The target was the molecular chaperone DnaJ from Lachnospiraceae, possibly a single domain of it.

Target sequence: MGKCFWCEGTGKFKKPRDEKKYSELFDRYDAPGTLTMGECRKRALKEVGYDLVKCEHCNGTGIQKD
Starting nanobody, numbered sequentially along its chain: QVQLQESGGGLVQPGGSLRLSCAASGSTSNIQRMGWYRQAPGKQREQVATISIKGNPHYADSVKGRFTISRDNAKNTVYLQMNSLKPEDTAVYYCNARIRLEYGFYGESWGQGTQVTVSS

This is the structural model for those sequences.
Amino acid sequence: MGKCFWCEGTGKFKKPRDEKKYSELFDRYDAPGTLTMGECRKRALKEVGYDLVKCEHCNGTGIQKD
Amino acid sequence: QVQLQESGGGLVQPGGSLRLSCAASGSTSNIQRMGWYRQAPGKQREQVATISIKGNPHYADSVKGRFTISRDNAKNTVYLQMNSLKPEDTAVYYCNARIRLEYGFYGESWGQGTQVTVSS
Repeated sequence: MGKCFWCEGTGKFKKPRDEKKYSELFDRYDAPGTLTMGECRKRALKEVGYDLVKCEHCNGTGIQKD
Repeated sequence: QVQLQESGGGLVQPGGSLRLSCAASGSTSNIQRMGWYRQAPGKQREQVATISIKGNPHYADSVKGRFTISRDNAKNTVYLQMNSLKPEDTAVYYCNARIRLEYGFYGESWGQGTQVTVSS
């Protein structure tokens, strides 16, 4: 209820620079089922890089609306 | 929304077999993998077996050679065949699905759990 789920309260979204490769890496890291979703995303974003863009779900506020 | 419904748990003697089933319903086209996890009293939940939509399985070392995960894509159902069961396999077994969402995020769904008890 407090922090926006999509941007984790930051108001900004980490957009992968290569969305296709990001998805391939995420799925590869996730396939064994031993890592959290956050860890899989973190590793995939680290490898492909990302740009910070305004989170459209909270319109940049970082606050989840009811 | 993905709902998971488990079945097949029960009480079995050491060396016996059980077959668990997990049927997925709802928005199943976004499921990227399904799998089985288990939790014994006082222990952390641990991965047992996963299978991707392409059919690639992964197993915990403790169950390799004894458990087989399989998938029926037409029914959105996964199965866990458990052979040569040991008392150490006693746990609540949970079905899990990893679901692709928008913007590179993923979600998951969990079943209610089914008890497997291996005892003399």

All structures and all effects on binding reported here were computed by a prediction model; none was measured in a laboratory.

The first candidate carried one replacement in CDR3, Tyr106→Trp. It scored below the incumbent, the starting design, which was retained. Tyr106 had lain against the target's Phe26 and hydrogen-bonded to its Asp27. Trp106 covered Phe26 and Met37 but made no hydrogen bond to Asp27, and the binder's Arg33 added packing on Asp30. Losing the polar link may have cost more than the larger ring returned.

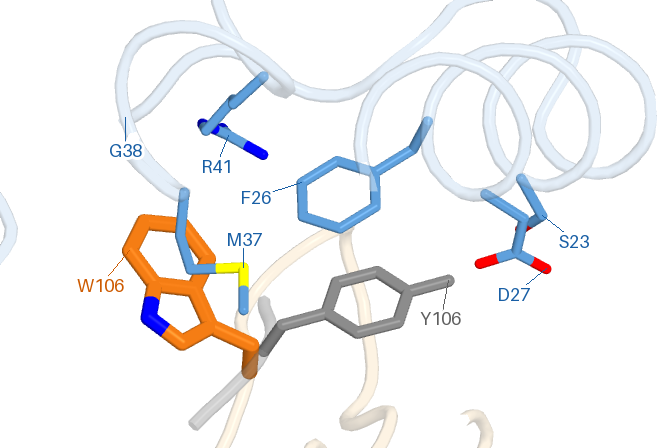
Close-up of Tyr106→Trp, with the old side chain in gray, the new one in orange and target residues, including Phe26, Asp27 and Met37, in blue. The close-ups each come from a single predicted structure, whose polar contacts are dashed; a bond that most other predictions lack is treated as absent in the text.

The second candidate combined Arg33→Lys in CDR1 with Tyr103→Gln and Phe105→Gln in CDR3. A large predicted loss followed, and the incumbent stayed. Arg33 had formed a salt bridge with the target's Asp30 and a hydrogen bond to its backbone; Tyr103 had packed against Phe13 and His57, and Phe105 against Trp6, Phe13 and Arg41. The model gave no trustworthy placement for the variant, so its new contacts cannot be read. Exchanging two aromatic rings for polar chains probably weakened the hold on Phe13, although the trial did not separate the three replacements.

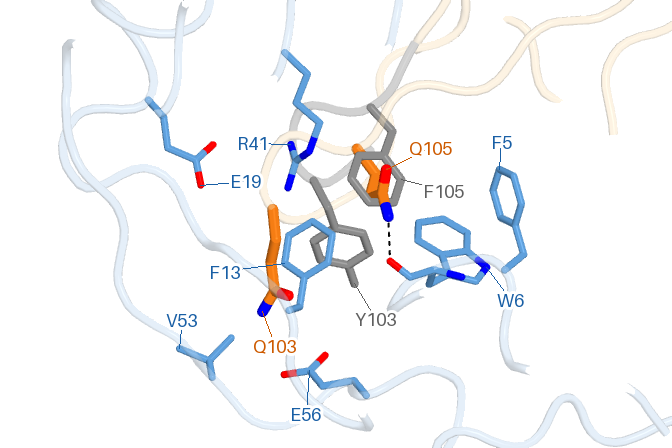
Close-up of Tyr103→Gln and Phe105→Gln near the target's Trp6, Phe13, Arg41 and Val53.

Next came His58→Tyr in CDR2 with Phe105→Ile and Tyr106→Phe in CDR3. The candidate was predicted to bind about as well as the incumbent, which was not replaced. Tyr58 kept the packing of His58 on the target's Ala31 and Pro32. Ile105 held Phe13 but not Trp6 or Arg41, while Phe106 gave up the hydrogen bond to Asp27 and packed on Tyr22, Ser23 and Phe26. Elsewhere, Arg33 moved its salt bridge from Asp30 to Asp27, Gln32 gained a hydrogen bond to the backbone of Ser23, and Tyr37 lost one to the backbone of Gly33. These gains and losses may have roughly cancelled.

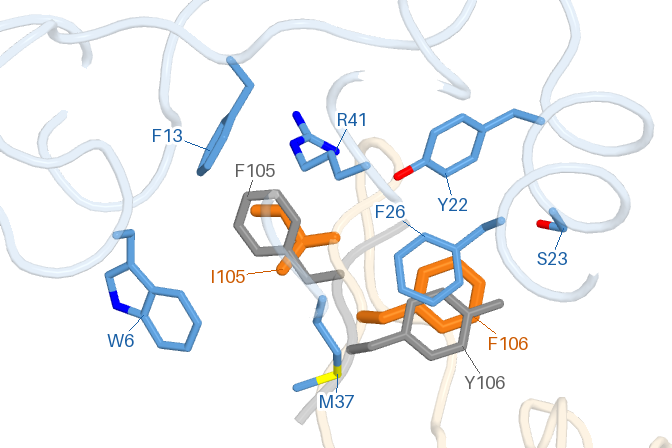
Close-up of Phe105→Ile and Tyr106→Phe near the target's Phe13, Tyr22, Ser23, Phe26 and Arg41.

Three CDR3 replacements then arrived together: Glu102→Arg, Gly104→Asp and Tyr106→Trp. The set was predicted to boost binding and became the incumbent. Position 102 had no steady target contact before or after. Gly104 had offered backbone hydrogen bonds to the target's Tyr22 and Arg41, whereas Asp104 packed on Tyr22. Trp106 covered Tyr22, Ser23 and Phe26 and this time kept the hydrogen bond to Asp27. Tyr103 shifted from Phe13 and His57 to Pro16, and Glu108 left Met37. The broader aromatic contact at 106 is a plausible contributor, but tryptophan alone had been unfavorable, so the credit belongs to the set.

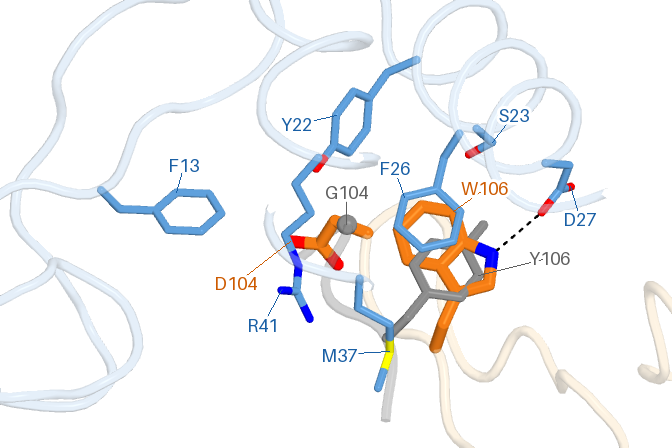
Close-up of Gly104→Asp and Tyr106→Trp near the target's Tyr22, Ser23, Phe26, Asp27 and Arg41.

A single CDR1 replacement followed, Arg33→His. It scored above the incumbent and took its place. Arg33 had paired with the target's Asp30 and packed on Ala31; His33 hydrogen-bonded to both Asp27 and Asp30. The whole pose shifted as well. Lys54 gained a salt bridge with Glu24, Arg100 gained one with Glu19, and Gln47 hydrogen-bonded to the backbone of Ala31, while Tyr37 lost its contacts with Gly33. The new charge pairs may explain the gain as much as histidine itself.

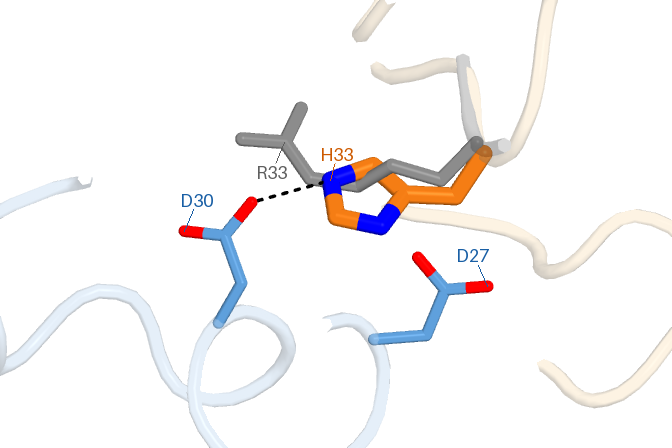
Close-up of Arg33→His beside the target's Asp27 and Asp30, with the old binder laid onto the new pose.

The next candidate joined His33→Arg in CDR1, His58→Asp in CDR2 and Trp106→Tyr in CDR3. No real change was predicted, and the incumbent was kept. Arg33 formed a salt bridge with the target's Asp27 and packed on Ala31, in place of histidine's contacts with Asp27 and Asp30. Asp58 still touched Ala31 but not Pro32. Tyr106 remained on Tyr22 and Phe26, with a hydrogen bond to Ser23 where tryptophan had one to Tyr22. Arginine and histidine can both engage the acidic patch, which may be why the swap at 33 was tolerated in this company.

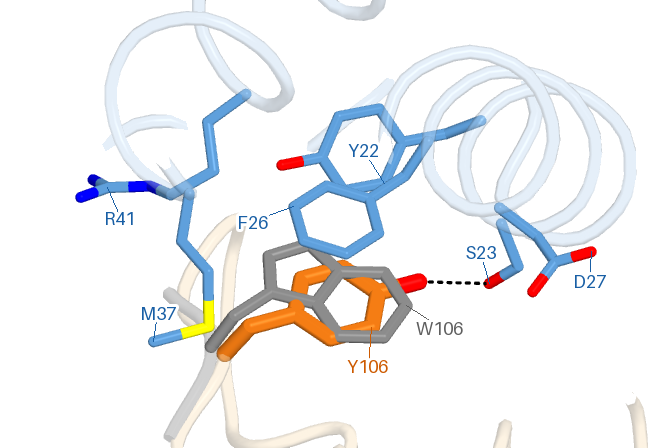
Close-up of Trp106→Tyr near the target's Tyr22, Ser23, Phe26 and Met37.

Tyr103→Gly, Phe105→Ile and Trp106→Tyr, all in CDR3, made up the following candidate. It was computed to be strongly unfavorable and was dropped. In the incumbent, Tyr103 packed on the target's Phe13 and Val53 and hydrogen-bonded to Glu56; Phe105 packed on Phe13 and Arg41; Trp106 covered Tyr22, Ser23 and Phe26. No reliable variant pose emerged. Glycine has no side chain to cover Phe13 and Val53, a likely part of the damage, though the other two replacements were not isolated.

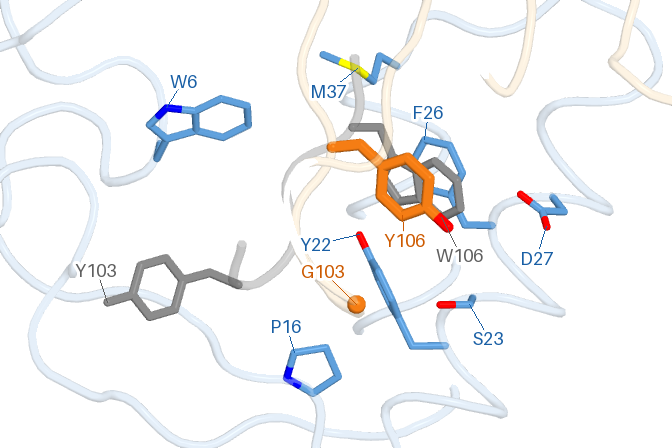
Close-up of Tyr103→Gly and Trp106→Tyr near the target's Pro16, Tyr22, Ser23 and Phe26.

Another CDR3 trio was Arg98→Tyr, Arg100→Pro and Glu108→Asn. This combination was expected to hurt binding badly, so the incumbent remained. Arg98 had paired with the target's Asp30 and packed on Met37. Arg100 had paired with Glu19, packed on Tyr22 and hydrogen-bonded to Ser23, and Glu108 had rested on Met37. The prediction for the variant was too uncertain to show what replaced them. Removing two positive charges that faced acidic residues is the simplest explanation, but the shares are unknown.

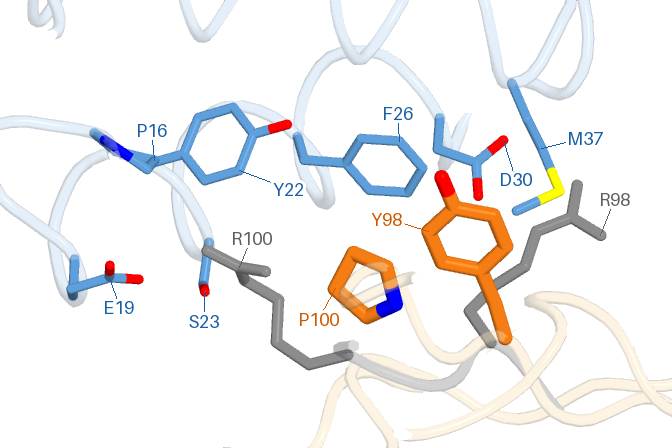
Close-up of Arg98→Tyr and Arg100→Pro near the target's Glu19, Tyr22, Ser23, Asp30 and Met37, with the variant laid onto the earlier design's pose.

His33→Arg in CDR1, His58→Tyr in CDR2 and Glu108→Gln in CDR3 were then combined. A predicted gain resulted, and this candidate became the incumbent. Arg33 again formed a salt bridge with the target's Asp27 and packed on Ala31. Tyr58 held Ala31 and Pro32 as histidine had, and Gln108 stayed on Met37 without glutamate's negative charge. The listed contacts changed little apart from position 33, and they do not show which replacement helped.

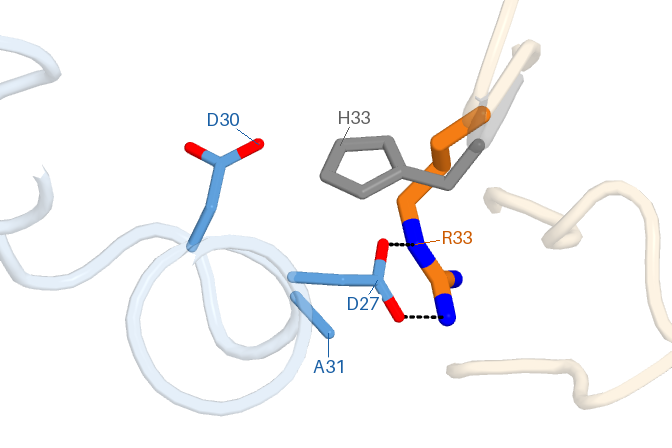
Close-up of His33→Arg near the target's Asp27, Asp30 and Ala31.

Asp104→Gly, Phe105→Tyr and Trp106→Tyr came next, side by side in CDR3. Binding was predicted to diminish greatly, and the incumbent held. Asp104 had made a salt bridge with the target's Arg41, backbone hydrogen bonds to Lys14 and Tyr22, and packing that reached Pro16 and Leu45. Gly104 kept only backbone hydrogen bonds, to Tyr22 and Arg41. Tyr105 stayed on Phe13 and Arg41 and added a hydrogen bond to the backbone of Lys14, while Tyr106 packed on Phe26 and Met37. Loss of the negative charge facing Arg41 probably mattered, although three changes were made at once.

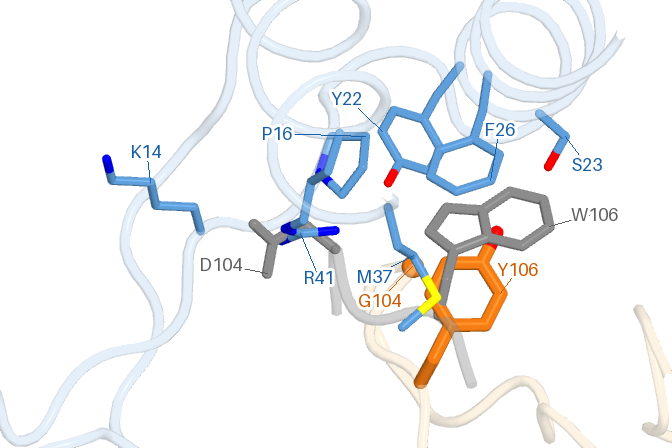
Close-up of Asp104→Gly and Trp106→Tyr near the target's Lys14, Tyr22, Phe26 and Arg41.

One replacement was placed in each CDR of the following candidate: Gln32→Leu, Ser52→Trp and Gly107→Thr. It scored far below the incumbent and was not adopted. The original residues had only grazed the target, Gln32 and Ser52 at Asp27 and Gly107 at Met37, so lost contacts do not explain the result, and no dependable pose was available for the variant. The bulk of tryptophan may have been hard to accommodate, but that remains a guess.

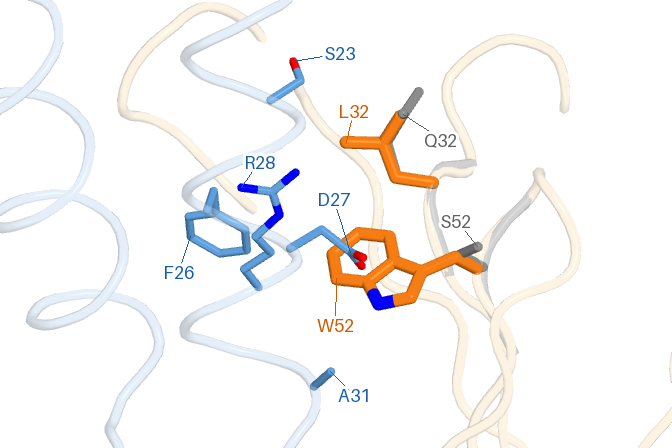
Close-up of Gln32→Leu and Ser52→Trp near the target's Ser23, Phe26, Asp27 and Ala31, with the variant laid onto the earlier design's pose.

Gly107→Asp in CDR3 was examined alone. It was computed to be neither favorable nor unfavorable, and the incumbent was unchanged. Both residues made only a marginal contact with the target's Met37, which fits the flat result.

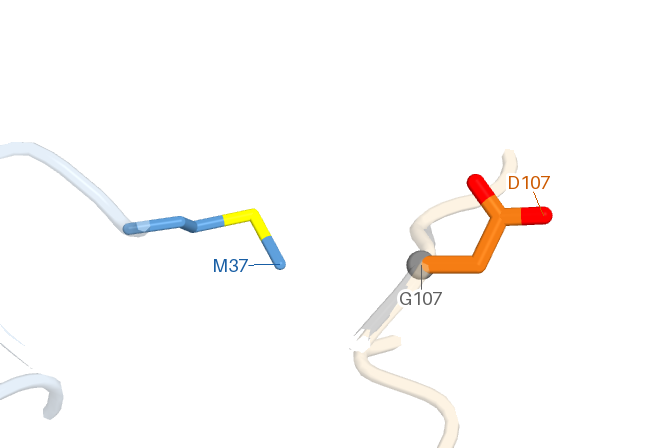
Close-up of Gly107→Asp near the target's Met37.

The next candidate altered CDR3 at three points: Arg98→Gln, Tyr103→Phe and Asp104→Gly. It brought a large predicted loss and was set aside. The incumbent's Arg98 paired with the target's Asp30, Tyr103 packed on Phe13 and Val53, and Asp104 paired with Arg41. The variant could not be placed with confidence. Two charge pairs were put at risk together, a probable cause that this trial cannot divide between them.

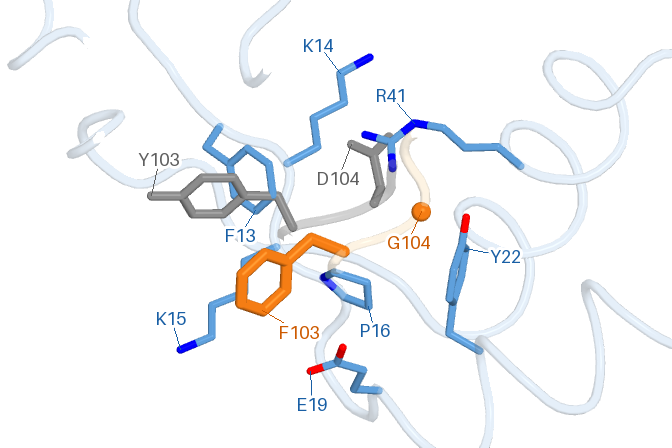
Close-up of Tyr103→Phe and Asp104→Gly near the target's Phe13, Lys14, Pro16 and Arg41.

Asp104→Gly returned with Phe105→Ile and Trp106→Phe, again all in CDR3. The candidate was expected to hurt binding severely, leaving the incumbent in place. Gly104 retained backbone hydrogen bonds to the target's Tyr22 and Arg41 but lost the salt bridge. Ile105 touched Phe13 only, and Phe106 kept tryptophan's packing without its hydrogen bond to Tyr22. Nearby, Arg100 lost its contacts with Glu19, Tyr22 and Ser23. Fewer charge pairs probably contributed, with no single replacement identified as the cause.

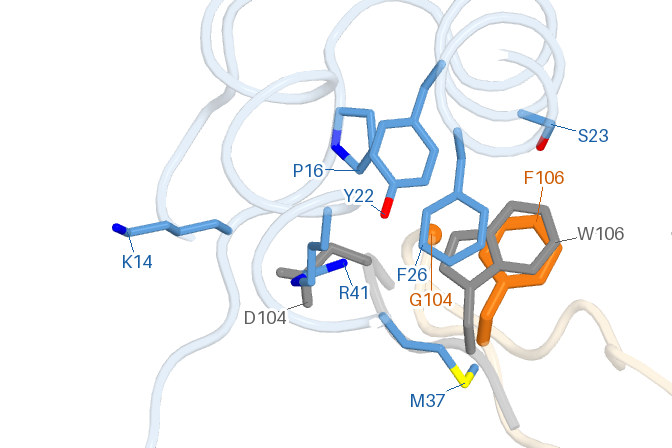
Close-up of Asp104→Gly and Trp106→Phe near the target's Lys14, Tyr22, Ser23, Phe26 and Arg41.

In CDR2, Asn56→Ser was made by itself. The model predicted essentially equal binding, and the incumbent carried on. Neither side chain had a steady target contact, so little effect would be expected.

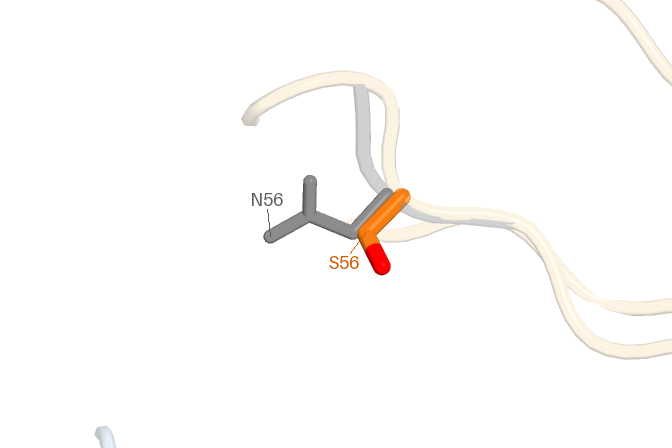
Close-up of Asn56→Ser, with no target residue near enough to be drawn.

Tyr103→Asn, Asp104→Tyr and Gly107→Pro formed another CDR3 set. It was computed to be highly unfavorable and was rejected. At stake were the packing of Tyr103 on the target's Phe13 and Val53 and the salt bridge of Asp104 with Arg41; Gly107 contributed little contact. The new arrangement was not predicted reliably. Tyrosine at 104 cannot supply aspartate's negative charge, one likely factor among the three changes.

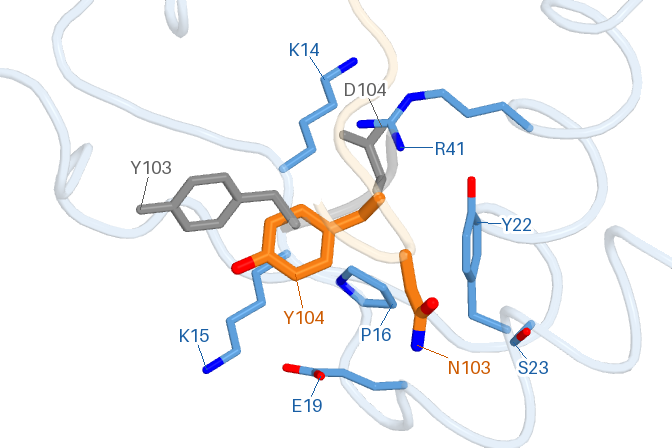
Close-up of Tyr103→Asn and Asp104→Tyr near the target's Lys14, Pro16, Tyr22 and Arg41.

Arg102→Leu, Trp106→Tyr and Gly107→Asp were the next CDR3 replacements. Together they left predicted binding about level, and the incumbent was retained. Arg102 had come to form a salt bridge with the target's Glu56, which Leu102 could not make. Tyr106 kept Tyr22 and Phe26 but gave up Ser23 and the hydrogen bond to Tyr22, while Asp107 still only skimmed Met37. The Glu56 pair may therefore be dispensable, unless another change in the set compensated.

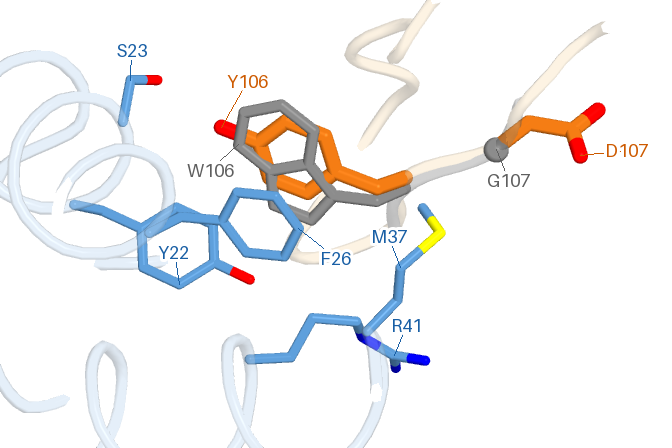
Close-up of Trp106→Tyr and Gly107→Asp near the target's Tyr22, Ser23, Phe26 and Met37.

Tyr103→Asp in CDR3 stood alone. The predicted loss was large, and the incumbent survived. Tyr103 had packed on the target's Phe13 and Val53; with aspartate no trustworthy pose was obtained. Here the effect belongs to one replacement, and a small, charged side chain is a poor substitute for an aromatic ring on that nonpolar surface.

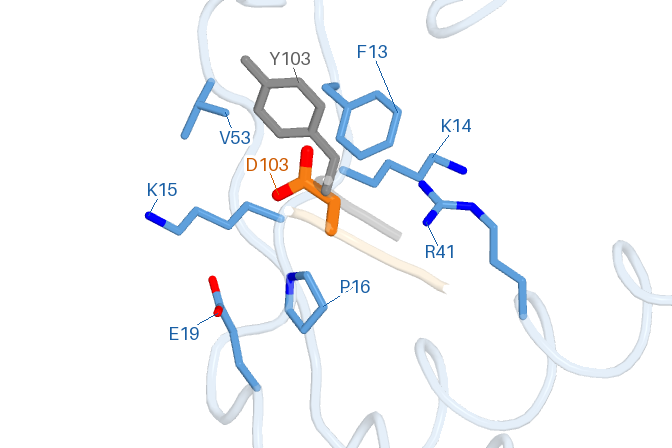
Close-up of Tyr103→Asp near the target's Phe13, Lys14, Arg41 and Val53.

The last candidate joined Arg33→Leu in CDR1 with Arg98→His and Tyr103→Phe in CDR3. It scored far below the incumbent and was not carried forward. Leu33 packed on the target's Asp30 and Ala31 but lost the salt bridge with Asp27. His98 exchanged its salt bridge with Asp30 for a hydrogen bond, and Lys54 lost its pairing with Glu24. Phe103 still covered Phe13 and Val53 and added Lys15. The weakened charge pairing is therefore a likelier cause than the change at 103, though neither was isolated.

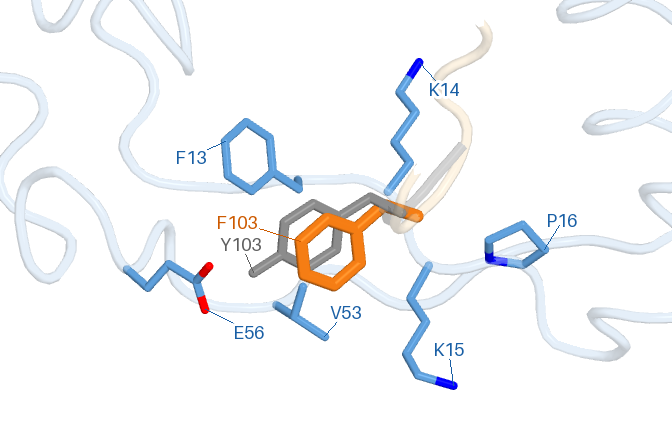
Close-up of Tyr103→Phe near the target's Phe13, Lys15, Val53 and Glu56.

The best design overall was the candidate that combined Arg33, Tyr58 and Gln108. Relative to the start it carried His58→Tyr, Glu102→Arg, Gly104→Asp, Tyr106→Trp and Glu108→Gln, with Arg33 back in its original form. It was predicted to bind far better than the starting design, through a confidently modelled interface.

Final sequence: QVQLQESGGGLVQPGGSLRLSCAASGSTSNIQRMGWYRQAPGKQREQVATISIKGNPYYADSVKGRFTISRDNAKNTVYLQMNSLKPEDTAVYYCNARIRLRYDFWGQSWGQGTQVTVSS

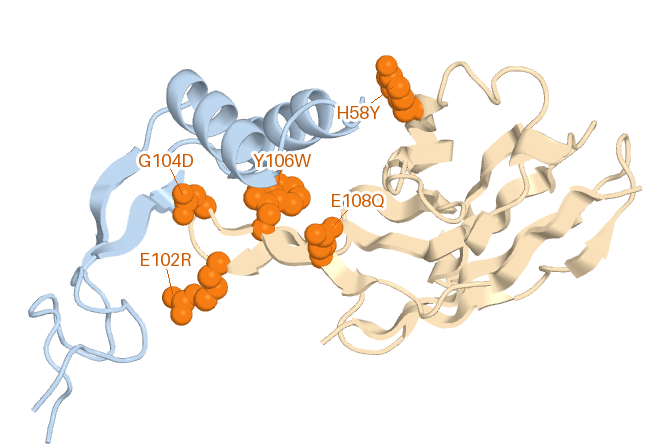
The whole final complex, with the target in pale blue, the binder in pale orange and the side chains that differ from the start as orange spheres.

For this target, the predictions favor a CDR3 that joins aromatic packing to well-placed charge. Position 103 gave the clearest lesson: it needs an aromatic ring over the target's Phe13 and Val53, and aspartate there was ruinous by itself. Phenylalanine kept the contact but appeared only in sets that failed, so its own effect is unresolved. At 106 a large aromatic side chain suits Tyr22 and Phe26; tryptophan served the final design, yet hurt when introduced alone at the start, and tyrosine was tolerated in two sets. Phe105 adds cover on Phe13 and Arg41, with mixed evidence on isoleucine.

The predictions also favor positive side chains facing the target's acidic residues: Arg98 toward Asp30 and Arg100 toward Glu19. Replacing them coincided with large losses, always alongside other changes. Position 33 accepted arginine or histidine near Asp27 and Asp30, while lysine and leucine appeared only in failing sets. Aspartate at 104 complements Arg41, and every set that removed it fared far worse, though it was never replaced alone. Tyr58 suits Ala31 and Pro32, but its separate benefit is unproven. Positions 56 and 107 tolerated the single replacements tried and offer little leverage. Best avoided are an acidic residue at 103 and, with less certainty, the loss of charge at 98, 100 or 104.